# A Nanobody Against a Bacterial Acyl Carrier Protein

A protein surface that mixes charged, polar and hydrocarbon side chains poses a problem of exchange: every group that a binder covers gives up water, and the binder must offer something in return. The site considered here, a largely helical face of a putative bacterial acyl carrier protein, is such a surface, and its partner is a nanobody (VHH). Every statement about binding is deduced from computed structures, with no measurement behind it.

Target sequence: MANIESTIKHILVDDLFITVPPSEIGLDDGFRDVLGLDSLGFTELRTQCEYLFGITISDEDFVPEHFSSVRTLTQLVSLRQAALTDEAGVQ

Starting nanobody: QVQLQESGGGLVQAGGSLRLSCAASGSISPKALVGWYRQAPGKQREFVAISFLKLAVYAGSVKGRFTISRDNAKNTVYLQMNSLEPEDTAVYYCNVDDGEDSYWGQGTQVTVSA

Backbone model:
Amino acid sequence: MANIESTIKHILVDDLFITVPPSEIGLDDGFRDVLGLDSLGFTELRTQCEYLFGITISDEDFVPEHFSSVRTLTQLVSLRQAALTDEAGVQ
Amino acid sequence: QVQLQESGGGLVQAGGSLRLSCAASGSISPKALVGWYRQAPGKQREFVAISFLKLAVYAGSVKGRFTISRDNAKNTVYLQMNSLEPEDTAVYYCNVDDGEDSYWGQGTQVTVSA
Repeated sequence: MANIESTIKHILVDDLFITVPPSEIGLDDGFRDVLGLDSLGFTELRTQCEYLFGITISDEDFVPEHFSSVRTLTQLVSLRQAALTDEAGVQ
Repeated sequence: QVQLQESGGGLVQAGGSLRLSCAASGSISPKALVGWYRQAPGKQREFVAISFLKLAVYAGSVKGRFTISRDNAKNTVYLQMNSLEPEDTAVYYCNVDDGEDSYWGQGTQVTVSA
């Protein structure tokens, strides 16, 4: 969880050029309403999460409820990473 | 700080069913990731089921037999376990992750006899 959260914050700053430092991004700050992401920003965020976390974010996953804040996106990533271990749980 | 308490474990014959409950001492955010994990003697803890909002994922070994659910009004997470097999024998742990903190229960024993 902490690695996912920190990685998402760095995507926001380093790849999407959010002007707030990662340490000042609140977990519940809205990507659109507070951080100012537009359609291109959301598409890039999806792409970077797929690349960096090794997951697939389908069109069905790519909805406002999941992509509302660092907290909700972290939860989606965590769930999709767990799905990759379909034989047994891995610690 | 949230405390989690599992219940509903026990001894059951193969083919039977159990429903595990995980009661939280405080409110669980509807956006929290909730899950069930298990650990058999001498093995590493393995994921069983996790849920986020309308999504749920299951370990391949339990898919189709187990169902995770939650009742936000009761601050309780459930695991319905059907068609139990001896290899399902383990201590089952509840987990709630609200994106800041991760909370674990103490576990409940499930034993499935042949």

Residues are numbered sequentially along each chain, without an antibody numbering scheme. Each design is compared with the template, the best sequence found up to that point.

## CDR3 and CDR2 along the target helix

The first mutation, D97N, is predicted to be advantageous. In CDR3, both aspartate and asparagine make a backbone hydrogen bond to the target's Gln75, so the contacts do not explain the gain. A neutral amide may simply cost less than a carboxylate to bring near the interface. Asn97 enters the template.

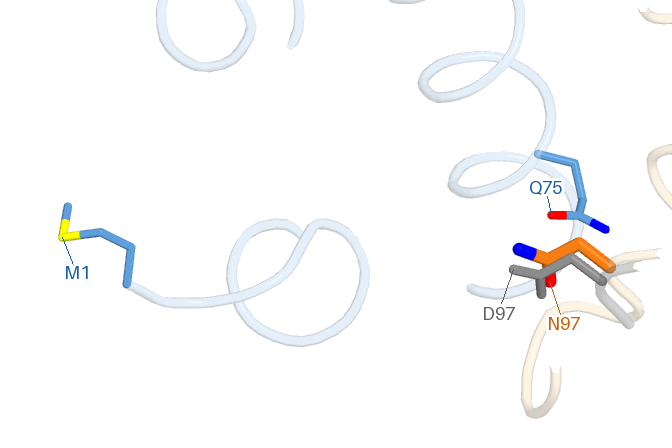
D97N beside target Met1 and Gln75, with the old side chain in gray, the new one in orange and target residues in blue. These views use one predicted model apiece and draw its polar contacts as dashes; some don't hold up in repeat predictions, and the text doesn't count them.

F52Y, in CDR2, is predicted to be severely damaging. The binder's Phe52 rests against His66, Thr72, Gln75 and Leu76 of the target, whereas the tyrosine design yields no reliable model of the complex. The added hydroxyl probably demands room and a polar partner that are hard to supply here.

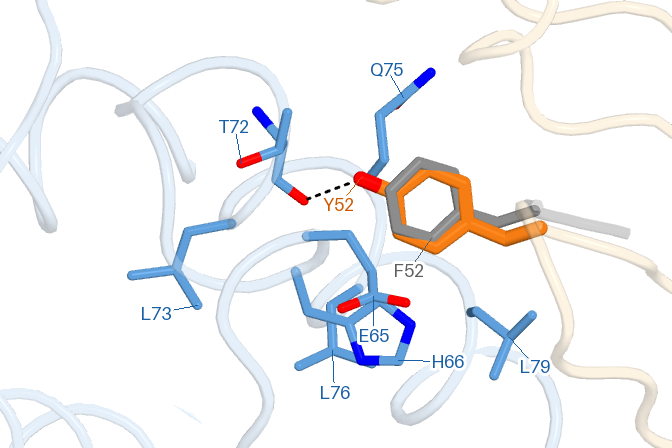
F52Y among target residues including His66, Thr72, Gln75 and Leu76.

The prediction for Y58R is neutral. Tyrosine and arginine alike only graze the target's Asp86, so the new positive charge forms no salt bridge. The template keeps Tyr58.

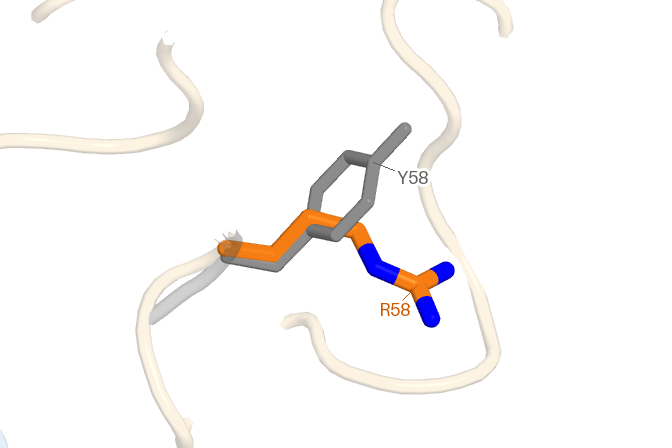
Y58R, with no target residue near enough to be drawn.

## CDR1 and CDR2 around target Thr72 and Gln75

With K31L, the predicted effect is advantageous. Leucine retains the contact that lysine makes with the target's Thr72, and this CDR1 position gains a backbone hydrogen bond to target Gln75. Since a leucine side chain cannot form hydrogen bonds, it presumably helps the main chain settle against the helix. Leu31 is carried forward with Asn97.

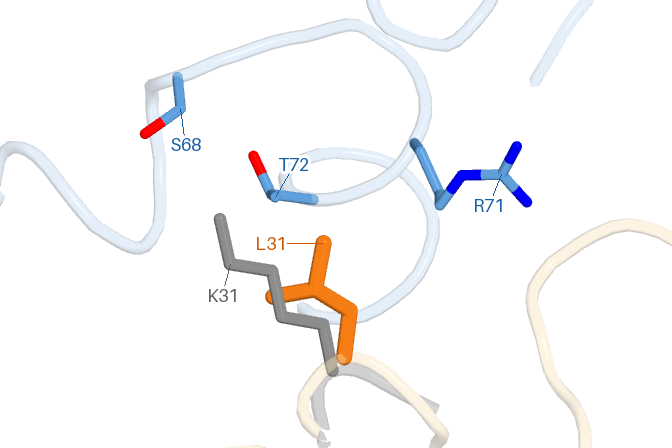
K31L beside target Ser68, Arg71 and Thr72.

Severe damage is predicted for F52T. The ring that spans the target's His66, Thr72, Gln75 and Leu76 gives way to a small polar side chain, and the nanobody can no longer be placed with confidence. Threonine likely covers too little of this surface.

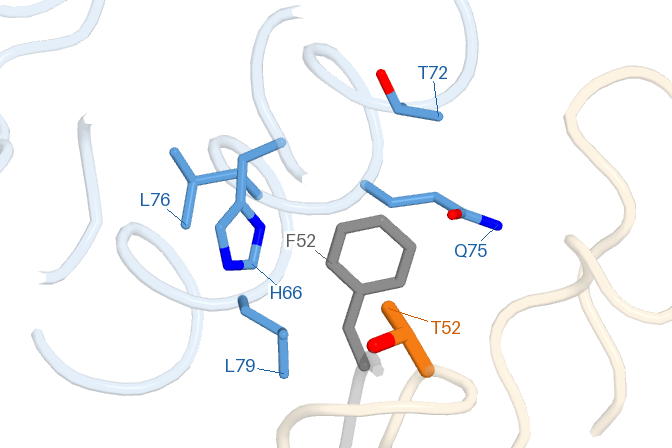
F52T with target His66, Thr72, Gln75, Leu76 and Leu79.

The L33Q mutation is computed to be damaging. The binder's Leu33 lies against target Gln75 and Leu79; glutamine instead makes hydrogen bonds to the target's Ser78 and the backbone of Gln75. Elsewhere, binder Phe52 loses its packing with target His66, as does binder Glu100 with target Arg71. New hydrogen bonds largely replace bonds to water, which may be why they fail to repay the lost nonpolar contact.

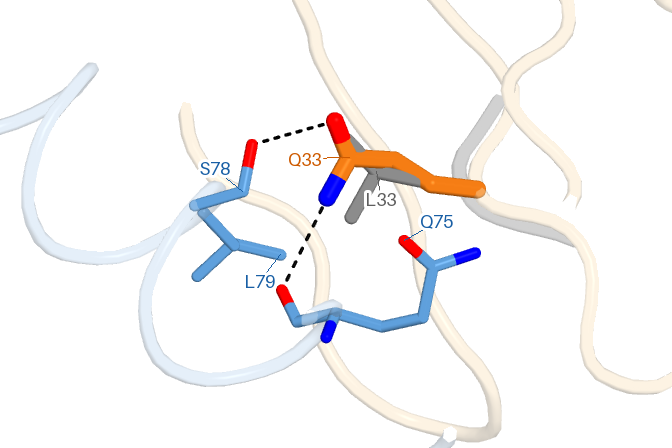
L33Q facing target Gln75, Ser78 and Leu79.

F52Y recurs, now on the template carrying Leu31, and is predicted to be damaging. This time a complex is modelled: tyrosine touches the target's Thr72, Gln75 and Leu76 and hydrogen bonds to the Thr72 backbone, but lacks the contact with His66. Even with a partner, the hydroxyl appears to cost more than it returns. Phe52 stays.

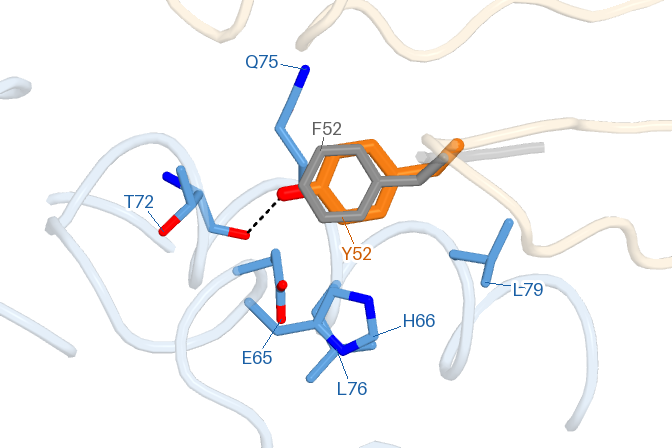
F52Y on the Leu31 template, near target residues including His66, Thr72, Gln75 and Leu76.

For F52I, the prediction is severely damaging. No dependable arrangement replaces the ring's contacts with target His66, Thr72, Gln75 and Leu76. Isoleucine is nonpolar but shorter and branched, which suggests that the reach and flat shape of phenylalanine matter in addition to its hydrophobicity.

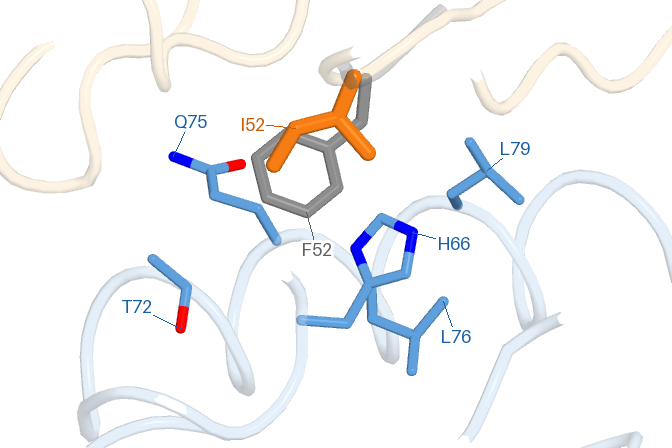
F52I with target His66, Thr72, Gln75, Leu76 and Leu79.

## The surface from target Leu79 to Asp86

L55P is expected to be highly damaging. Leu55 of CDR2 bridges the target's His66 and Leu79, and with proline the binding mode becomes uncertain. The loss of leucine's reach is a plausible cause, perhaps compounded by the constraint that proline puts on the loop.

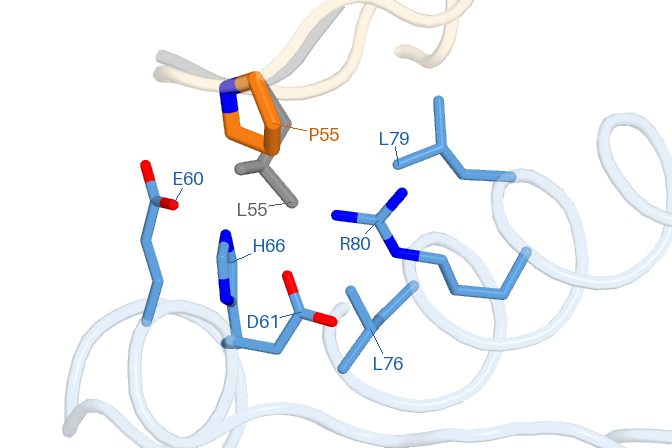
L55P near target residues including His66, Leu76, Leu79 and Arg80.

A59K is predicted to be tolerated, with no clear gain. The binder's Ala59 scarcely reaches target Asp86, while lysine lies against it and forms a salt bridge. At the rim of an interface, water competes well for both charges, which may explain the lack of benefit. The template retains alanine.

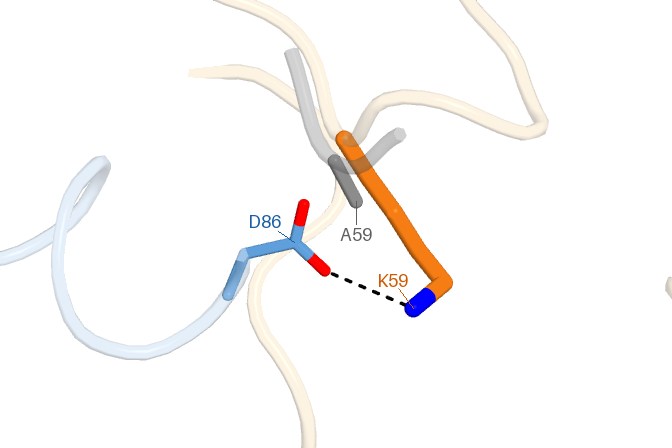
A59K beside target Asp86.

In the L33D design, the computed effect is severely damaging. Leucine's packing against target Gln75 and Leu79 gives way to a model with no trustworthy binding geometry. A carboxylate is expensive to strip of water beside a hydrocarbon side chain. Together with the milder loss from glutamine, this points to a nonpolar preference at binder position 33.

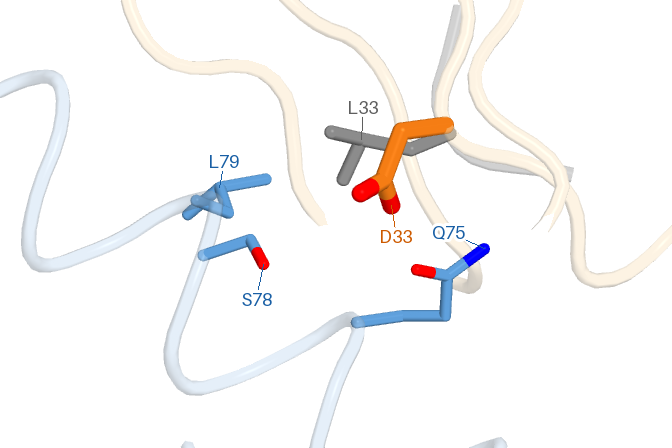
L33D laid onto the template's pose, with target Gln75, Ser78 and Leu79.

## CDR3 and CDR1 near target Arg71 and Gln75

G99V is predicted to be advantageous. Gly99 of CDR3 only brushes the target's Leu27, Arg71 and Gln75; valine packs against all three and also reaches Glu5 and Thr74. The neighbours adjust: binder Leu31 gains packing with target Arg71 as binder Glu100 loses it, and binder Phe52 parts from target His66. Valine seems to fill space that glycine leaves empty, and it may also stiffen the loop. Val99 joins the template.

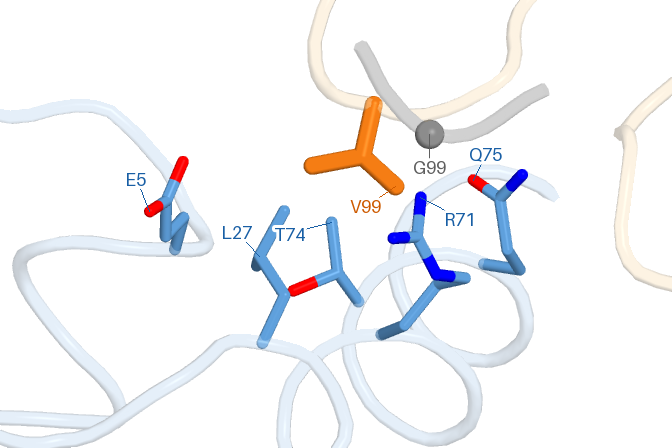
G99V among target Glu5, Leu27, Arg71, Thr74 and Gln75.

A damaging effect is predicted for A32K. Neither alanine nor lysine makes more than a glancing contact with target Gln75, but the adjacent binder residue Leu31 loses its packing against target Thr72. The harm may therefore be indirect, with the long charged side chain disturbing CDR1. Ala32 remains.

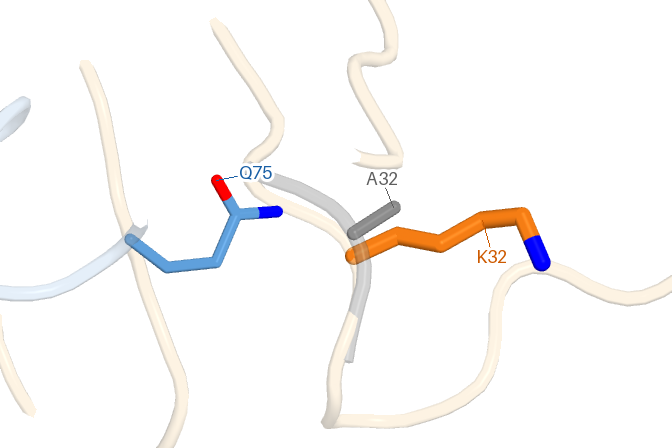
A32K beside target Gln75.

D98Q is modelled as tolerated, leaving the design about level with the template. Both residues make a backbone hydrogen bond to the target's Arg71. An interaction through the main chain can survive a change of side chain, and the negative charge appears dispensable here. The mutation is not carried forward.

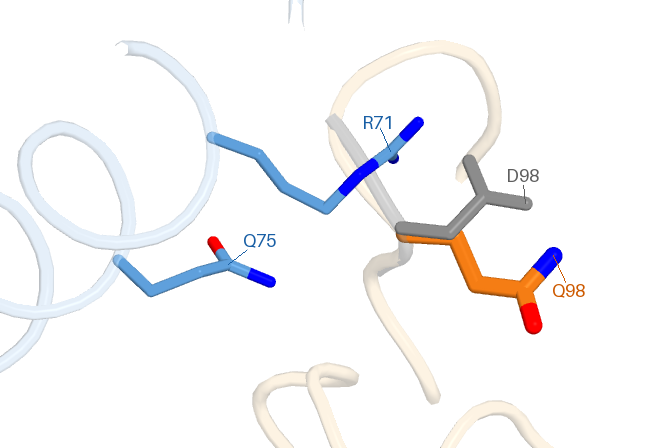
D98Q with target Arg71 and Gln75.

The V99N mutation is predicted to be damaging. Asparagine keeps valine's contacts with target Arg71, Thr74 and Gln75 but gives up Glu5 and Leu27. Binder Glu100 also loses its salt bridge to target Arg71, although binder Phe52 regains target His66. Because the two side chains are similar in size, valine's shape and nonpolar character probably account for its advantage.

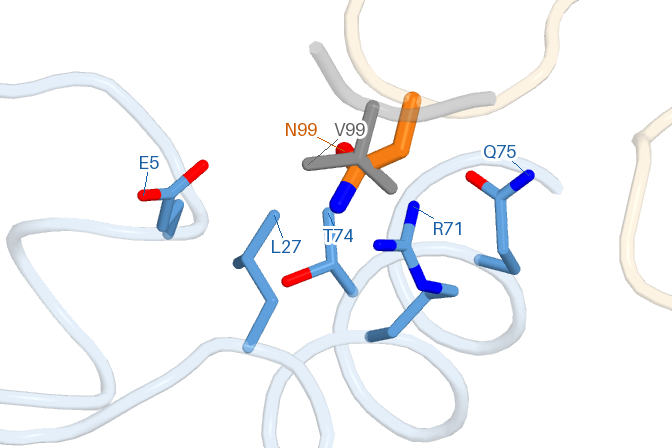
V99N among target Glu5, Leu27, Arg71, Thr74 and Gln75.

## The CDR2 flank

For L55G, the predicted damage is severe. Glycine removes the side chain that touches target His66 and Leu79, and no convincing complex emerges. Flexible glycine and rigid proline fare alike at this position, so the missing leucine packing is the simplest shared explanation.

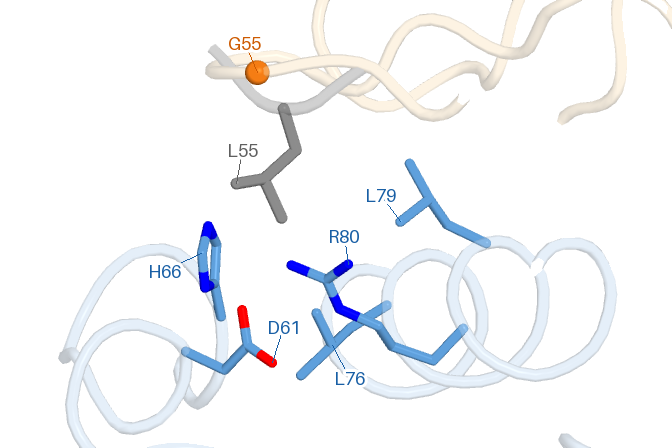
L55G laid onto the template's pose, with target Asp61, His66, Leu76, Leu79 and Arg80.

A59L is predicted to be tolerated, with essentially no change. Leucine turns alanine's marginal contact with target Asp86 into packing, but a hydrocarbon group presumably gains little beside a carboxylate. The template is unchanged.

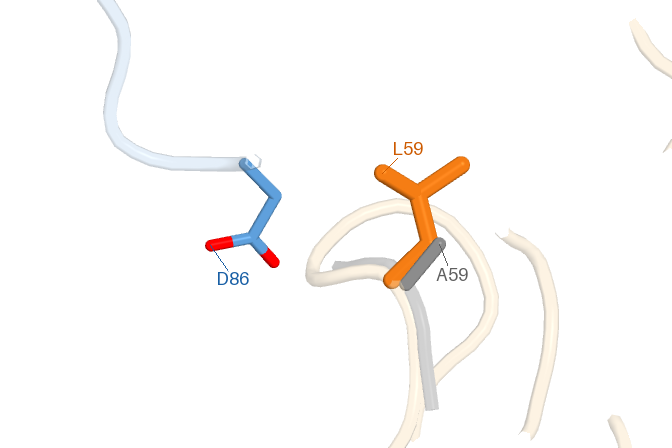
A59L beside target Asp86.

## The interface as a whole

The best design combines K31L, D97N and G99V. Together they are predicted to be highly advantageous relative to the starting nanobody, and the interface is modelled with confidence.

Final nanobody: QVQLQESGGGLVQAGGSLRLSCAASGSISPLALVGWYRQAPGKQREFVAISFLKLAVYAGSVKGRFTISRDNAKNTVYLQMNSLEPEDTAVYYCNVNDVEDSYWGQGTQVTVSA

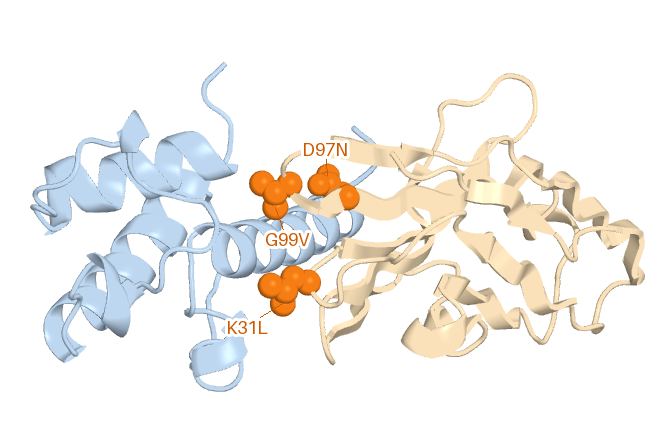
The whole final complex, with the target in pale blue, the binder in pale orange and the side chains that differ from the start as orange spheres.

The predictions favor a nonpolar core laid along the target helix that bears Thr72, Gln75, Leu76 and Leu79. On the binder, this means phenylalanine at 52 and leucine at 33 and 55. Binder Ile50 and Val57 also touch target Leu79, though their importance is untested.

Around the target's Arg71, the models prefer aliphatic side chains, leucine at binder position 31 and valine at 99, alongside the salt bridge from binder Glu100. Binder positions 97 and 98 contribute backbone hydrogen bonds, with neutral asparagine preferred at 97 and either aspartate or glutamine accepted at 98. The mutations tried at binder positions 58 and 59, near target Asp86, make little difference.

The predictions argue against polar or charged residues at binder position 33, a hydroxylated ring or smaller side chain at 52, glycine or proline at 55, lysine at 32 and asparagine at 99. On this target they favor well-fitted nonpolar packing over extra side-chain hydrogen bonds or a salt bridge at the rim.